The target is a Sel1 repeat family protein from Thalassiosira oceanica.

Target sequence, possibly a single domain: MAKAFRHFEEAAMSGHVPARYKLGYMECEAGNYDLALQHWMIAAKMGEENSLNLVKSLFVAGLATKADYAAALRGYQSAIEEMSSPDRDKAENIGS

Starting antibody Fv, numbered sequentially along each chain: VH: EVKLQESGPSLVKPSQTLSLTCSVTGDPMKAILLSWIRQFPGNRLEYMGFVLLKRLTYYNPSLKSRISITRDTSKNQYYLDLNSVTTEDTAVYYCANNDMKYWGQGTTVTVSS VL: DIELTQSPATLSVTPGNSVSISCRASQSLESEFGIQLLFWYQQKSHESPRLLIKYASQLESGIPSRFSGSGSGTDFTLSINSVETEDLAVYFCQQITPGSVTFGGGTKLEIK

The two are predicted to dock like this:
């Protein structure tokens, strides 16, 4: 557990989005909901959908504000739009 | 790619506890939050609550005194317990994942004497 | 709790025609930045609900473009342009707020 946590922390500091999602998971499991929210909001704003849905869940539970969820959603939508730009759409159609 | 399936008794007597299981297969990171939703005769849907991981719960205020949602990580299963049921708890019960994109098929529970 | 009132309760349509389904909320569903916390689901007979539209107007991936959503505040509409026979279903709106997740009563779409 401690070794896995340090591994994910190192990857998150280098901008690895899936590691950021897992850091939120580990913080939430430890009961650190403010930190979990911070990690998941960052990941959501980088285009990670699972993190956006977990921010929604914290919002429903009263652990995130309407503003937090709206900001996460706005950042998510902006990230998805950048990924579907004309150049990115062309690349995704070819590569995947 | 996560699959959810509800299981449990189809008939429960009034005043008893309704206990259901949601079994999860596939990517566990797509089901770290599990919701329960029920559908009454006549199609009305009611969101019952969720559990996130093992401890964080949200319960519909109308059910809060009677409902418990729990997780067993070793079995990759989630549980719904609804205490003191009445005939008005007769419904189809669904479990659904984080984003409500994947739902189980539902299980019909009748509460009858 | 926030009540969602759907109308009509039942709607009959000939394939190829268009329909609209109304969902009215007892309180505003608007968050910061104008984001509407309203969702639409489709439920075909003997199936679980299927998410159609997020945030009042954002079409879920894989949903046909003949479905669209509009509205803000307390008044929302699901539109189906050129209805197909496979669209026979019950349609539900849903809202989320802290301490309250509710669905509308449903609208049954019948095909003539």
């Amino acid at each position: 557990m401690a070794k896995a946590f340090r591994h994910f922390e190192e990857a998150a500091m280098s901008g690895h989005v899936p590691a950021r999602y897992k850091l939120g998971y580990m913080e939430c499991e430890a009961g650190n909901y403010d930190l979990a929210l911070q990690h998941w909001m960052i990941a959501a704003k980088m285009g990670e959908e699972n993190s956006l849905n977990l921010v929604k869940s914290l919002f429903v539970a009263g652990l995130a504000t309407k503003a937090d969820y709206a900001a996460a959603l706005r950042g998510y939508q902006s990230a998805i739009e950048e990924m579907s730009s004309p150049d990115r759409d062309k690349a995704e159609n070819i590569g995947s | 790619e996560v699959k959810l399936q509800e299981s449990g008794p189809s008939l429960v007597k009034p005043s008893q506890t309704l206990s259901l299981t949601c079994s999860v297969t596939g990517d566990p990171m797509k089901a770290i939050l599990l919701s329960w939703i029920r559908q009454f005769p006549g199609n009305r849907l009611e969101y019952m609550g969720f559990v996130l991981l093992k401890r964080l719960t949200y319960y519909n205020p109308s059910l809060k005194s009677r409902i418990s949602i729990t997780r067993d990580t070793s079995k990759n299963q989630y549980y719904l317990d609804l205490n003191s049921v009445t005939t008005e708890d007769t419904a189809v019960y669904y479990c659904a994942n984080n984003d409500m994109k994947y739902w189980g098929q539902g299980t019909t529970v009748t509460v009858s004497s | 709790d926030i009540e969602l009132t759907q109308s009509p309760a039942t709607l009959s349509v000939t394939p190829g025609n268009s329909v609209s389904i109304s969902c009215r909320a007892s309180q505003s569903l608007e968050s910061e930045f104008g984001i509407q916390l309203l969702f639409w689901y489709q439920q075909k007979s003997h199936e679980s609900p299927r998410l159609l539209i997020k945030y009042a107007s954002q079409l879920e991936s894989g949903i046909p473009s003949r479905f669209s959503g509009s509205g803000s505040g307390t008044d929302f509409t699901l539109s189906i342009n050129s209805v197909e026979t496979e669209d026979l279903a019950v349609y539900f709106c849903q809202q989320i707020t802290p301490g309250s997740v509710t669905f509308g009563g449903g609208t049954k779409l019948e095909i003539k």

The structures and outcomes described here all come from computed predictions, and no affinity was measured.

## Design 1: light-chain F33Y

Light-chain F33, in CDR-L1, lay against the target's helical residues A70, A71 and R74. The calculation was indifferent to F33Y, and the starting design remained the running best. Tyrosine touched the same residues, which suggested that the ring did the same work as before and the added hydroxyl contributed little.

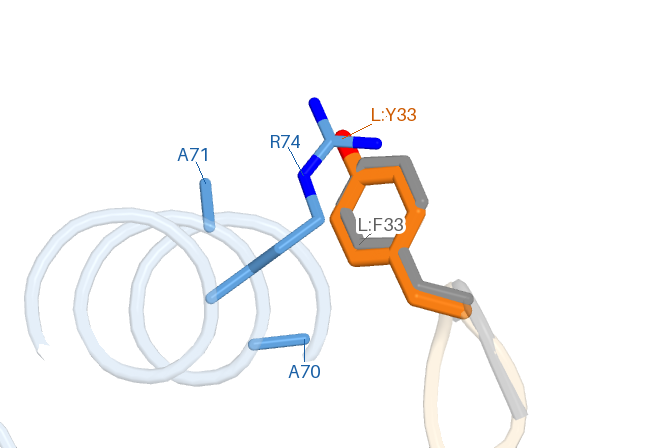
Light-chain F33Y is shown beside target A70, A71 and R74, with the old side chain in gray, the new one in orange and target residues in blue. Here and below, any dashes link polar atoms that lie close in one sampled model; the description keeps to bonds found in a majority of the models.

## Design 2: light-chain F33L

F33L put a branched aliphatic side chain in place of the same ring over target A70, A71 and R74. This design came out about level with the running best and was not kept. Leucine preserved those contacts and added a backbone hydrogen bond to R74. This shallow patch apparently did not require an aromatic partner.

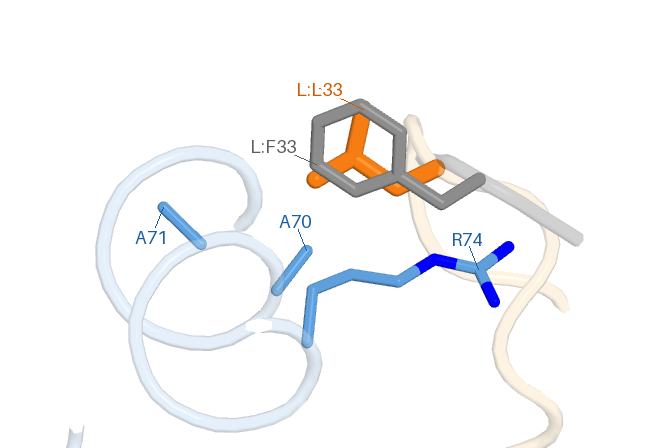
Light-chain F33L is shown with target A70, A71 and R74.

## Design 3: light-chain T97S and P98E

In CDR-L3, light-chain T97 only grazed target F59 and V60, while P98 rested on F59. Together, T97S and P98E were favored by the calculation, and the design became the running best.

Serine remained peripheral, whereas glutamate kept the F59 contact and extended to G62, in the target loop following that helix. Elsewhere, light-chain I35 reached target R74, and light-chain E60 came near the like-charged target E49. A longer side chain and a backbone freed from proline may have fitted the helix end better, but neither substitution was tested alone.

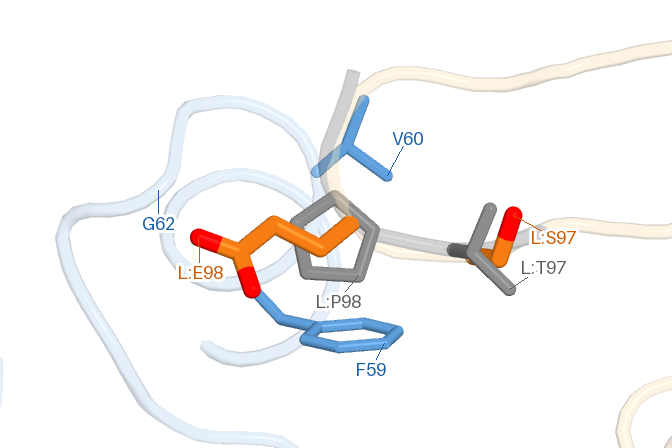
Light-chain P98E and T97S are shown with target F59, V60 and G62.

## Design 4: heavy-chain M29I and light-chain F33D

Heavy-chain M29, in CDR-H1, touched target V17, Y21 and Y25 and made a backbone hydrogen bond to Y21. Light-chain F33 now rested on target A70 and R74. Combining M29I with F33D made no appreciable difference to the calculation, so neither was carried forward.

Isoleucine lost Y25 but kept the rest. Aspartate gave up A70 and formed a salt bridge with R74, while light-chain I35 lost its contact with that arginine. The new charge pair may merely have offset the lost packing, though the individual effects could not be separated.

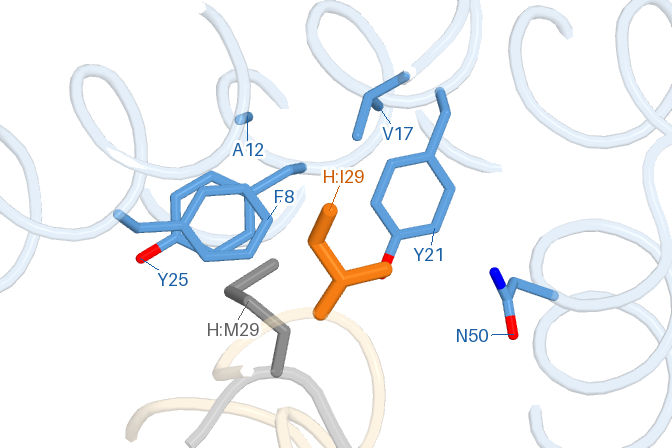
Heavy-chain M29I is shown among target residues including V17, Y21 and Y25.

## Design 5: light-chain S31Y

Light-chain S31, in CDR-L1, touched target K66, and S31Y introduced a much larger side chain there. The substitution was neither favored nor disfavored, and the running best stood.

Tyrosine spread over target F59, K66, Y69, A70 and L73 and hydrogen-bonded to the K66 backbone. Heavy-chain Y58 and N98 also reached target A61 and L54, respectively. However, light-chain E30 lost its backbone hydrogen bond to K66, light-chain E32 left target A67, and heavy-chain F50 left target V60. The ring seemed to rearrange the interface without improving it.

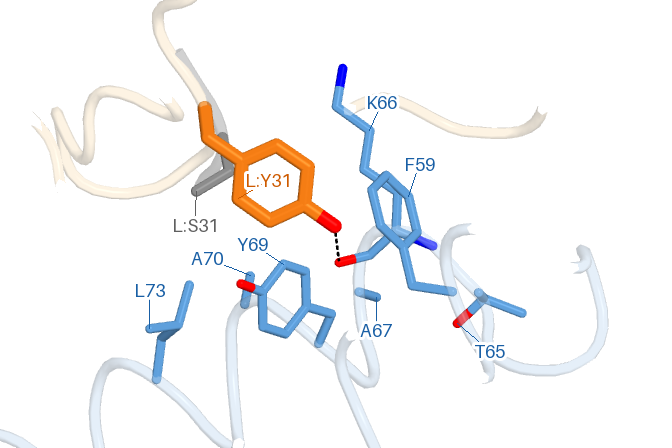
Light-chain S31Y is shown with target residues including F59, K66, Y69, A70 and L73.

## Design 6: light-chain S31A

S31A removed the hydroxyl from the same serine next to target K66. The calculation favored this design, which took over as the running best. Alanine still touched K66, and the only other change was that light-chain I35 lost target R74, so the contacts did not explain the gain. A small nonpolar group may have sat more comfortably against the lysine's aliphatic stem.

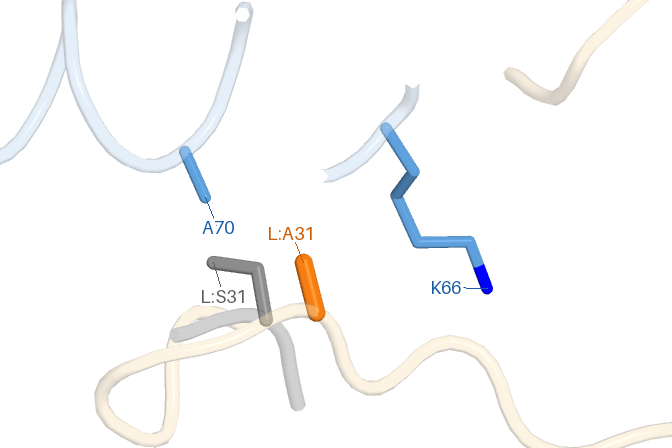
Light-chain S31A is shown with target K66 and A70.

## Design 7: heavy-chain L56G and light-chain G99S

Heavy-chain L56, in CDR-H2, was nestled against target Y33 and L63. Light-chain G99, in CDR-L3, made a backbone-to-backbone hydrogen bond with target V60. The combination of L56G and G99S was strongly disfavored by the calculation and was dropped.

Glycine was left with almost no contact with Y33 or L63. Serine kept the V60 hydrogen bond, and heavy-chain K101 gained a salt bridge with target E49. Uncovering the hydrophobic patch was the most visible explanation, but serine could also have strained a turn suited to glycine.

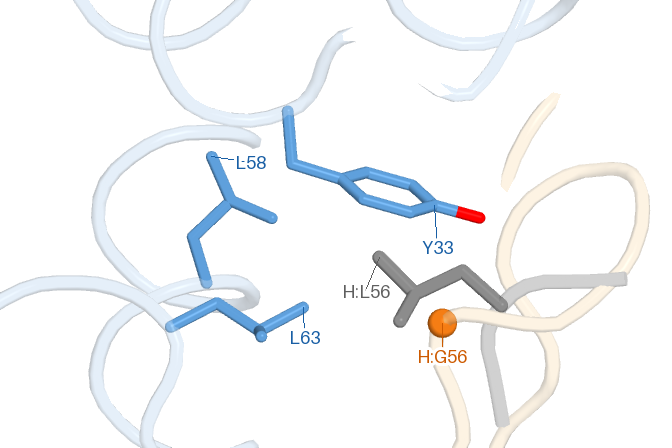
Heavy-chain L56G is shown with target Y33, L58 and L63.

## Design 8: heavy-chain L53R and D99N

Heavy-chain L53, in CDR-H2, covered target Y25, C28 and E29, and heavy-chain D99, in CDR-H3, touched target N53. L53R with D99N was disfavored by the calculation, leaving the running best in place.

Arginine still lay against Y25 and E29, adding a hydrogen bond to the former and a salt bridge to the latter, but it lost C28. Asparagine kept the N53 contact. Exposed polar interactions may have been a poor exchange for leucine's snug fit, although removing the aspartate's charge could also have mattered.

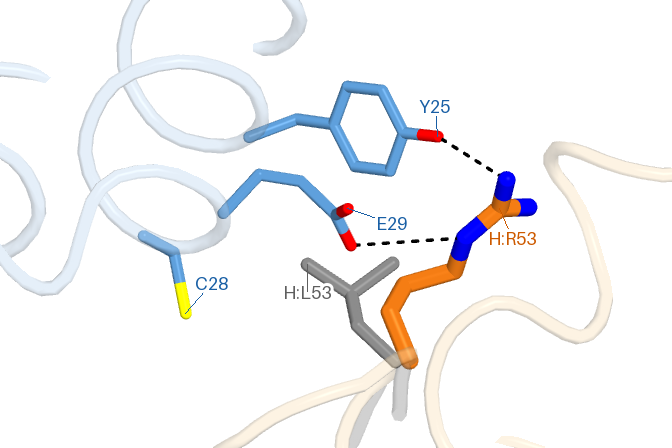
Heavy-chain L53R is shown with target Y25, C28 and E29.

## Design 9: heavy-chain I32G

Heavy-chain I32, in CDR-H1, leaned on target Y25 and L54, and I32G removed its side chain entirely. The calculation showed no clear preference, and isoleucine stayed. Glycine only brushed Y25, but heavy-chain L33 reached target S57 and light-chain Q58 hydrogen-bonded to target Q77. Either the isoleucine's packing was dispensable or these adjustments compensated for it.

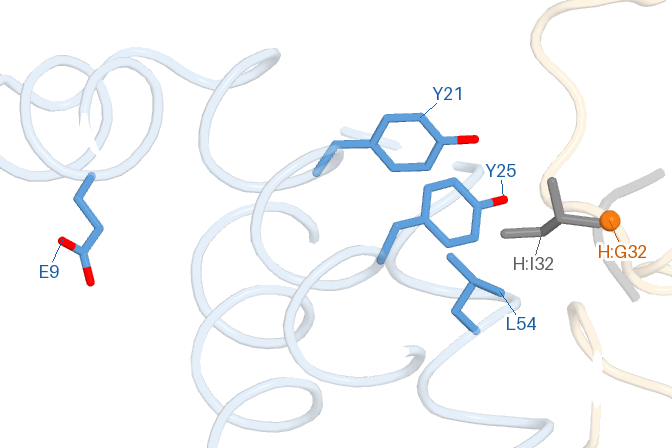
Heavy-chain I32G is shown with target residues including Y21, Y25 and L54.

## Design 10: light-chain E32P

Light-chain E32, in CDR-L1, touched target A67. With E32P the result was essentially unchanged, and the substitution was not adopted. Proline sat against target K66, A67 and A70, and the hydrogen bond from light-chain Q58 to target Q77 appeared again. The loop seemed able to accommodate a rigid residue without benefiting from the broader contact.

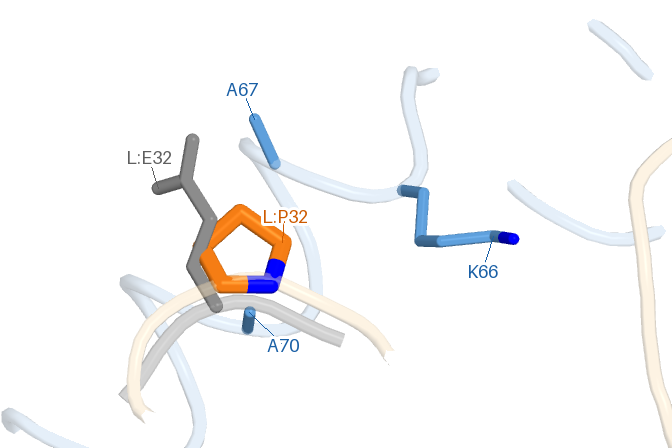
Light-chain E32P is shown with target K66, A67 and A70.

## Design 11: heavy-chain M29I and I32G

In the running best, heavy-chain M29 touched target Y21, while heavy-chain I32 touched target Y25 and L54. Pairing M29I with I32G earned no preference from the calculation, so the running best held.

The new isoleucine stayed on Y21 and made a backbone hydrogen bond to Y25, which the glycine scarcely reached. Light-chain Q58 once more bonded to target Q77. Since I32G alone had also been neutral, M29I appeared to add little.

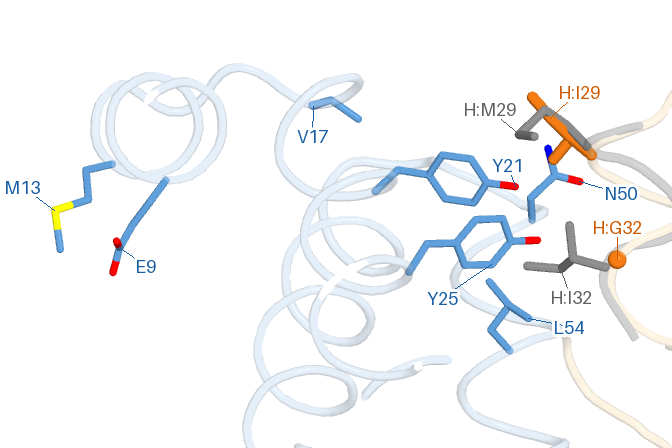
Heavy-chain M29I and I32G are shown with target residues including Y21, Y25 and L54.

## Design 12: light-chain F33Y

F33Y returned, now alongside light-chain S31A, T97S and P98E, with the phenylalanine lying on target A70, A71 and R74. It was again neither favored nor disfavored, and phenylalanine was retained. Tyrosine reproduced the contacts, and light-chain Q58 bonded to target Q77. That bond had now appeared in several level designs, suggesting it carried little weight.

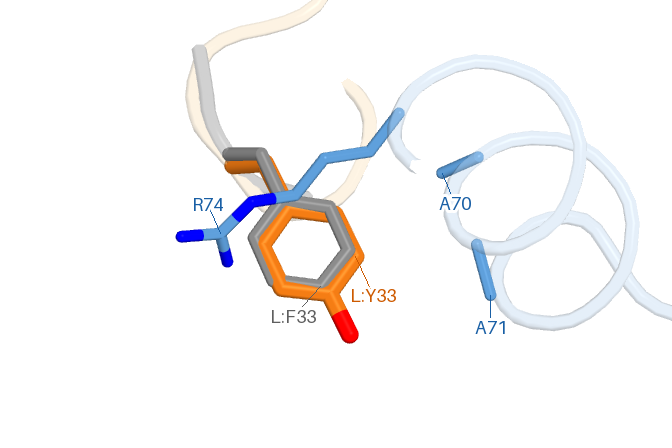
Light-chain F33Y is shown against target A70, A71 and R74.

## Design 13: heavy-chain A31S

Heavy-chain A31, in CDR-H1, had no consistent contact with the target. A31S was favored by the calculation and became part of the running best.

Serine made no consistent contact either, but its neighbors moved onto target N50: heavy-chain M29 packed against it and heavy-chain K30 hydrogen-bonded to it. The effect was probably indirect, with the small polar residue encouraging a loop shape that presented those neighbors better.

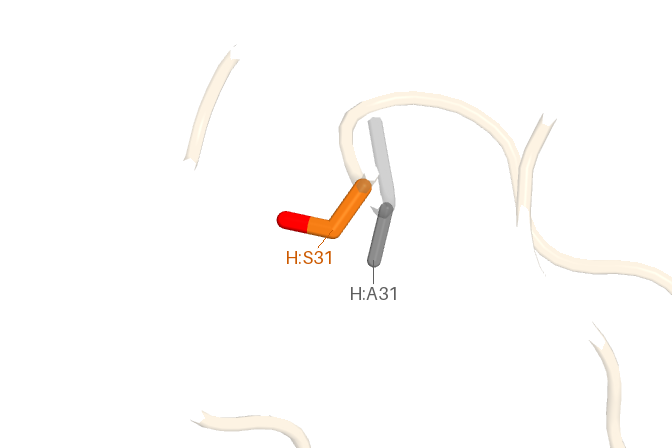
Heavy-chain A31S is shown with no target residue near enough to be drawn.

## Design 14: heavy-chain I32W and R55Y

Heavy-chain I32 rested on target Y25 and L54, and heavy-chain R55, in CDR-H2, hydrogen-bonded to the backbone of target E29. The calculation disfavored I32W with R55Y, and both were discarded.

Tryptophan kept Y25 but lost L54, while tyrosine lost the hydrogen bond and only skimmed target Y33. Heavy-chain M29 and K30 left target N50, and heavy-chain D99 left target N53. Because glycine at position 32 had been tolerated earlier, losing L54 was an unlikely explanation by itself. The bulky tryptophan may have displaced the loop, the arginine's bond may have been important, or both.

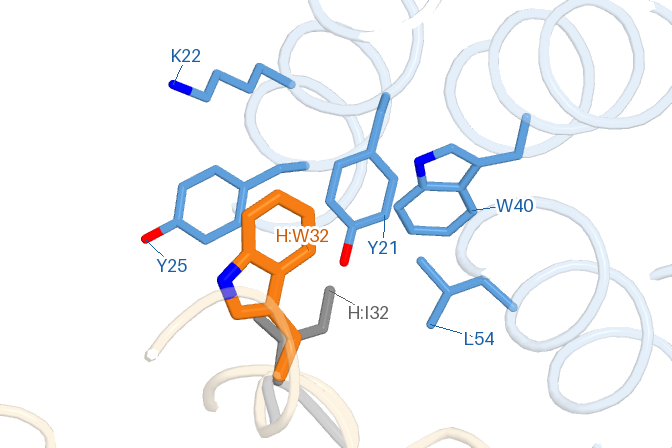
Heavy-chain I32W is shown with target residues including Y21, Y25, W40 and L54.

## Design 15: light-chain F33I

F33I placed a beta-branched side chain where light-chain F33 met target A70, A71 and R74. The calculation treated it as about equal to the running best, which was kept.

Isoleucine had no lasting contact with the target. Light-chain E32 shifted from target A67 to A70 and formed a salt bridge with R74, while light-chain L37 lost target K66. The neighboring glutamate may have compensated, consistent with the tolerance seen throughout at position 33.

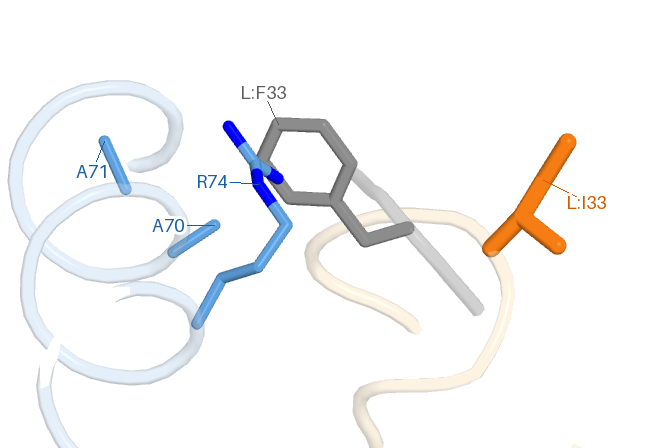
Light-chain F33I is shown with target A70, A71 and R74.

## The best design

Design 13 was the best overall, carrying heavy-chain A31S and light-chain S31A, T97S and P98E. The calculation strongly favored it over the start, and its interface was predicted with confidence.

Its sequence was: VH: EVKLQESGPSLVKPSQTLSLTCSVTGDPMKSILLSWIRQFPGNRLEYMGFVLLKRLTYYNPSLKSRISITRDTSKNQYYLDLNSVTTEDTAVYYCANNDMKYWGQGTTVTVSS VL: DIELTQSPATLSVTPGNSVSISCRASQSLEAEFGIQLLFWYQQKSHESPRLLIKYASQLESGIPSRFSGSGSGTDFTLSINSVETEDLAVYFCQQISEGSVTFGGGTKLEIK

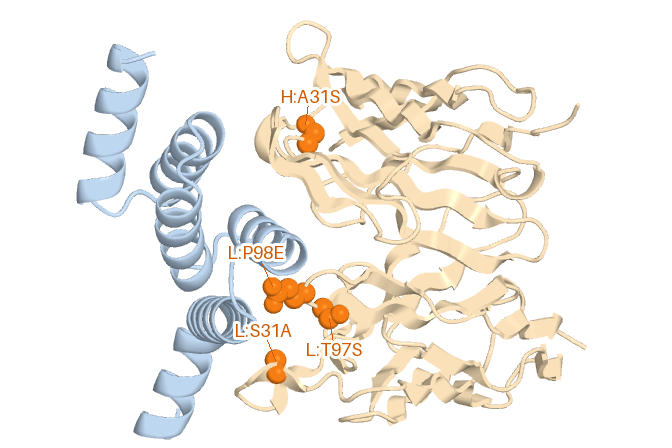
The whole complex is shown with the target in pale blue, the binder in pale orange and the side chains that differ from the start as orange spheres.

## What the predictions favored at this site

The favored designs kept a hydrophobic CDR-H2, with heavy-chain L53 on target Y25, C28 and E29 and L56 on target Y33 and L63. Heavy-chain R55 bonded to the target's E29 backbone. Each was replaced only in a disfavored pair, so keeping them was prudent without proving their individual importance.

Other contacts persisted but were never tested by substitution. Heavy-chain L52 met target C28 and W40; heavy-chain F50 and Y58 and light-chain V101 surrounded target V60; and light-chain I35, L37, Y55 and I96 covered the nonpolar face around target F59, Y69 and L73. Light-chain K54 supplied a positive charge opposite target E49.

The predicted gains came from modest loop changes: alanine at light-chain 31 beside target K66, serine at heavy-chain 31 with its neighbors engaging target N50, and light-chain S97 and E98 together near target F59 and G62. Light-chain 32 and 33 and heavy-chain 29 accepted the alternatives tried without gain, as did heavy-chain 32 with glycine.

The predictions argued against the pairs heavy-chain L53R with D99N, heavy-chain I32W with R55Y, and especially heavy-chain L56G with light-chain G99S. They favored preserving close nonpolar packing and backbone hydrogen bonds, while extra salt bridges or larger rings were no assurance of improvement.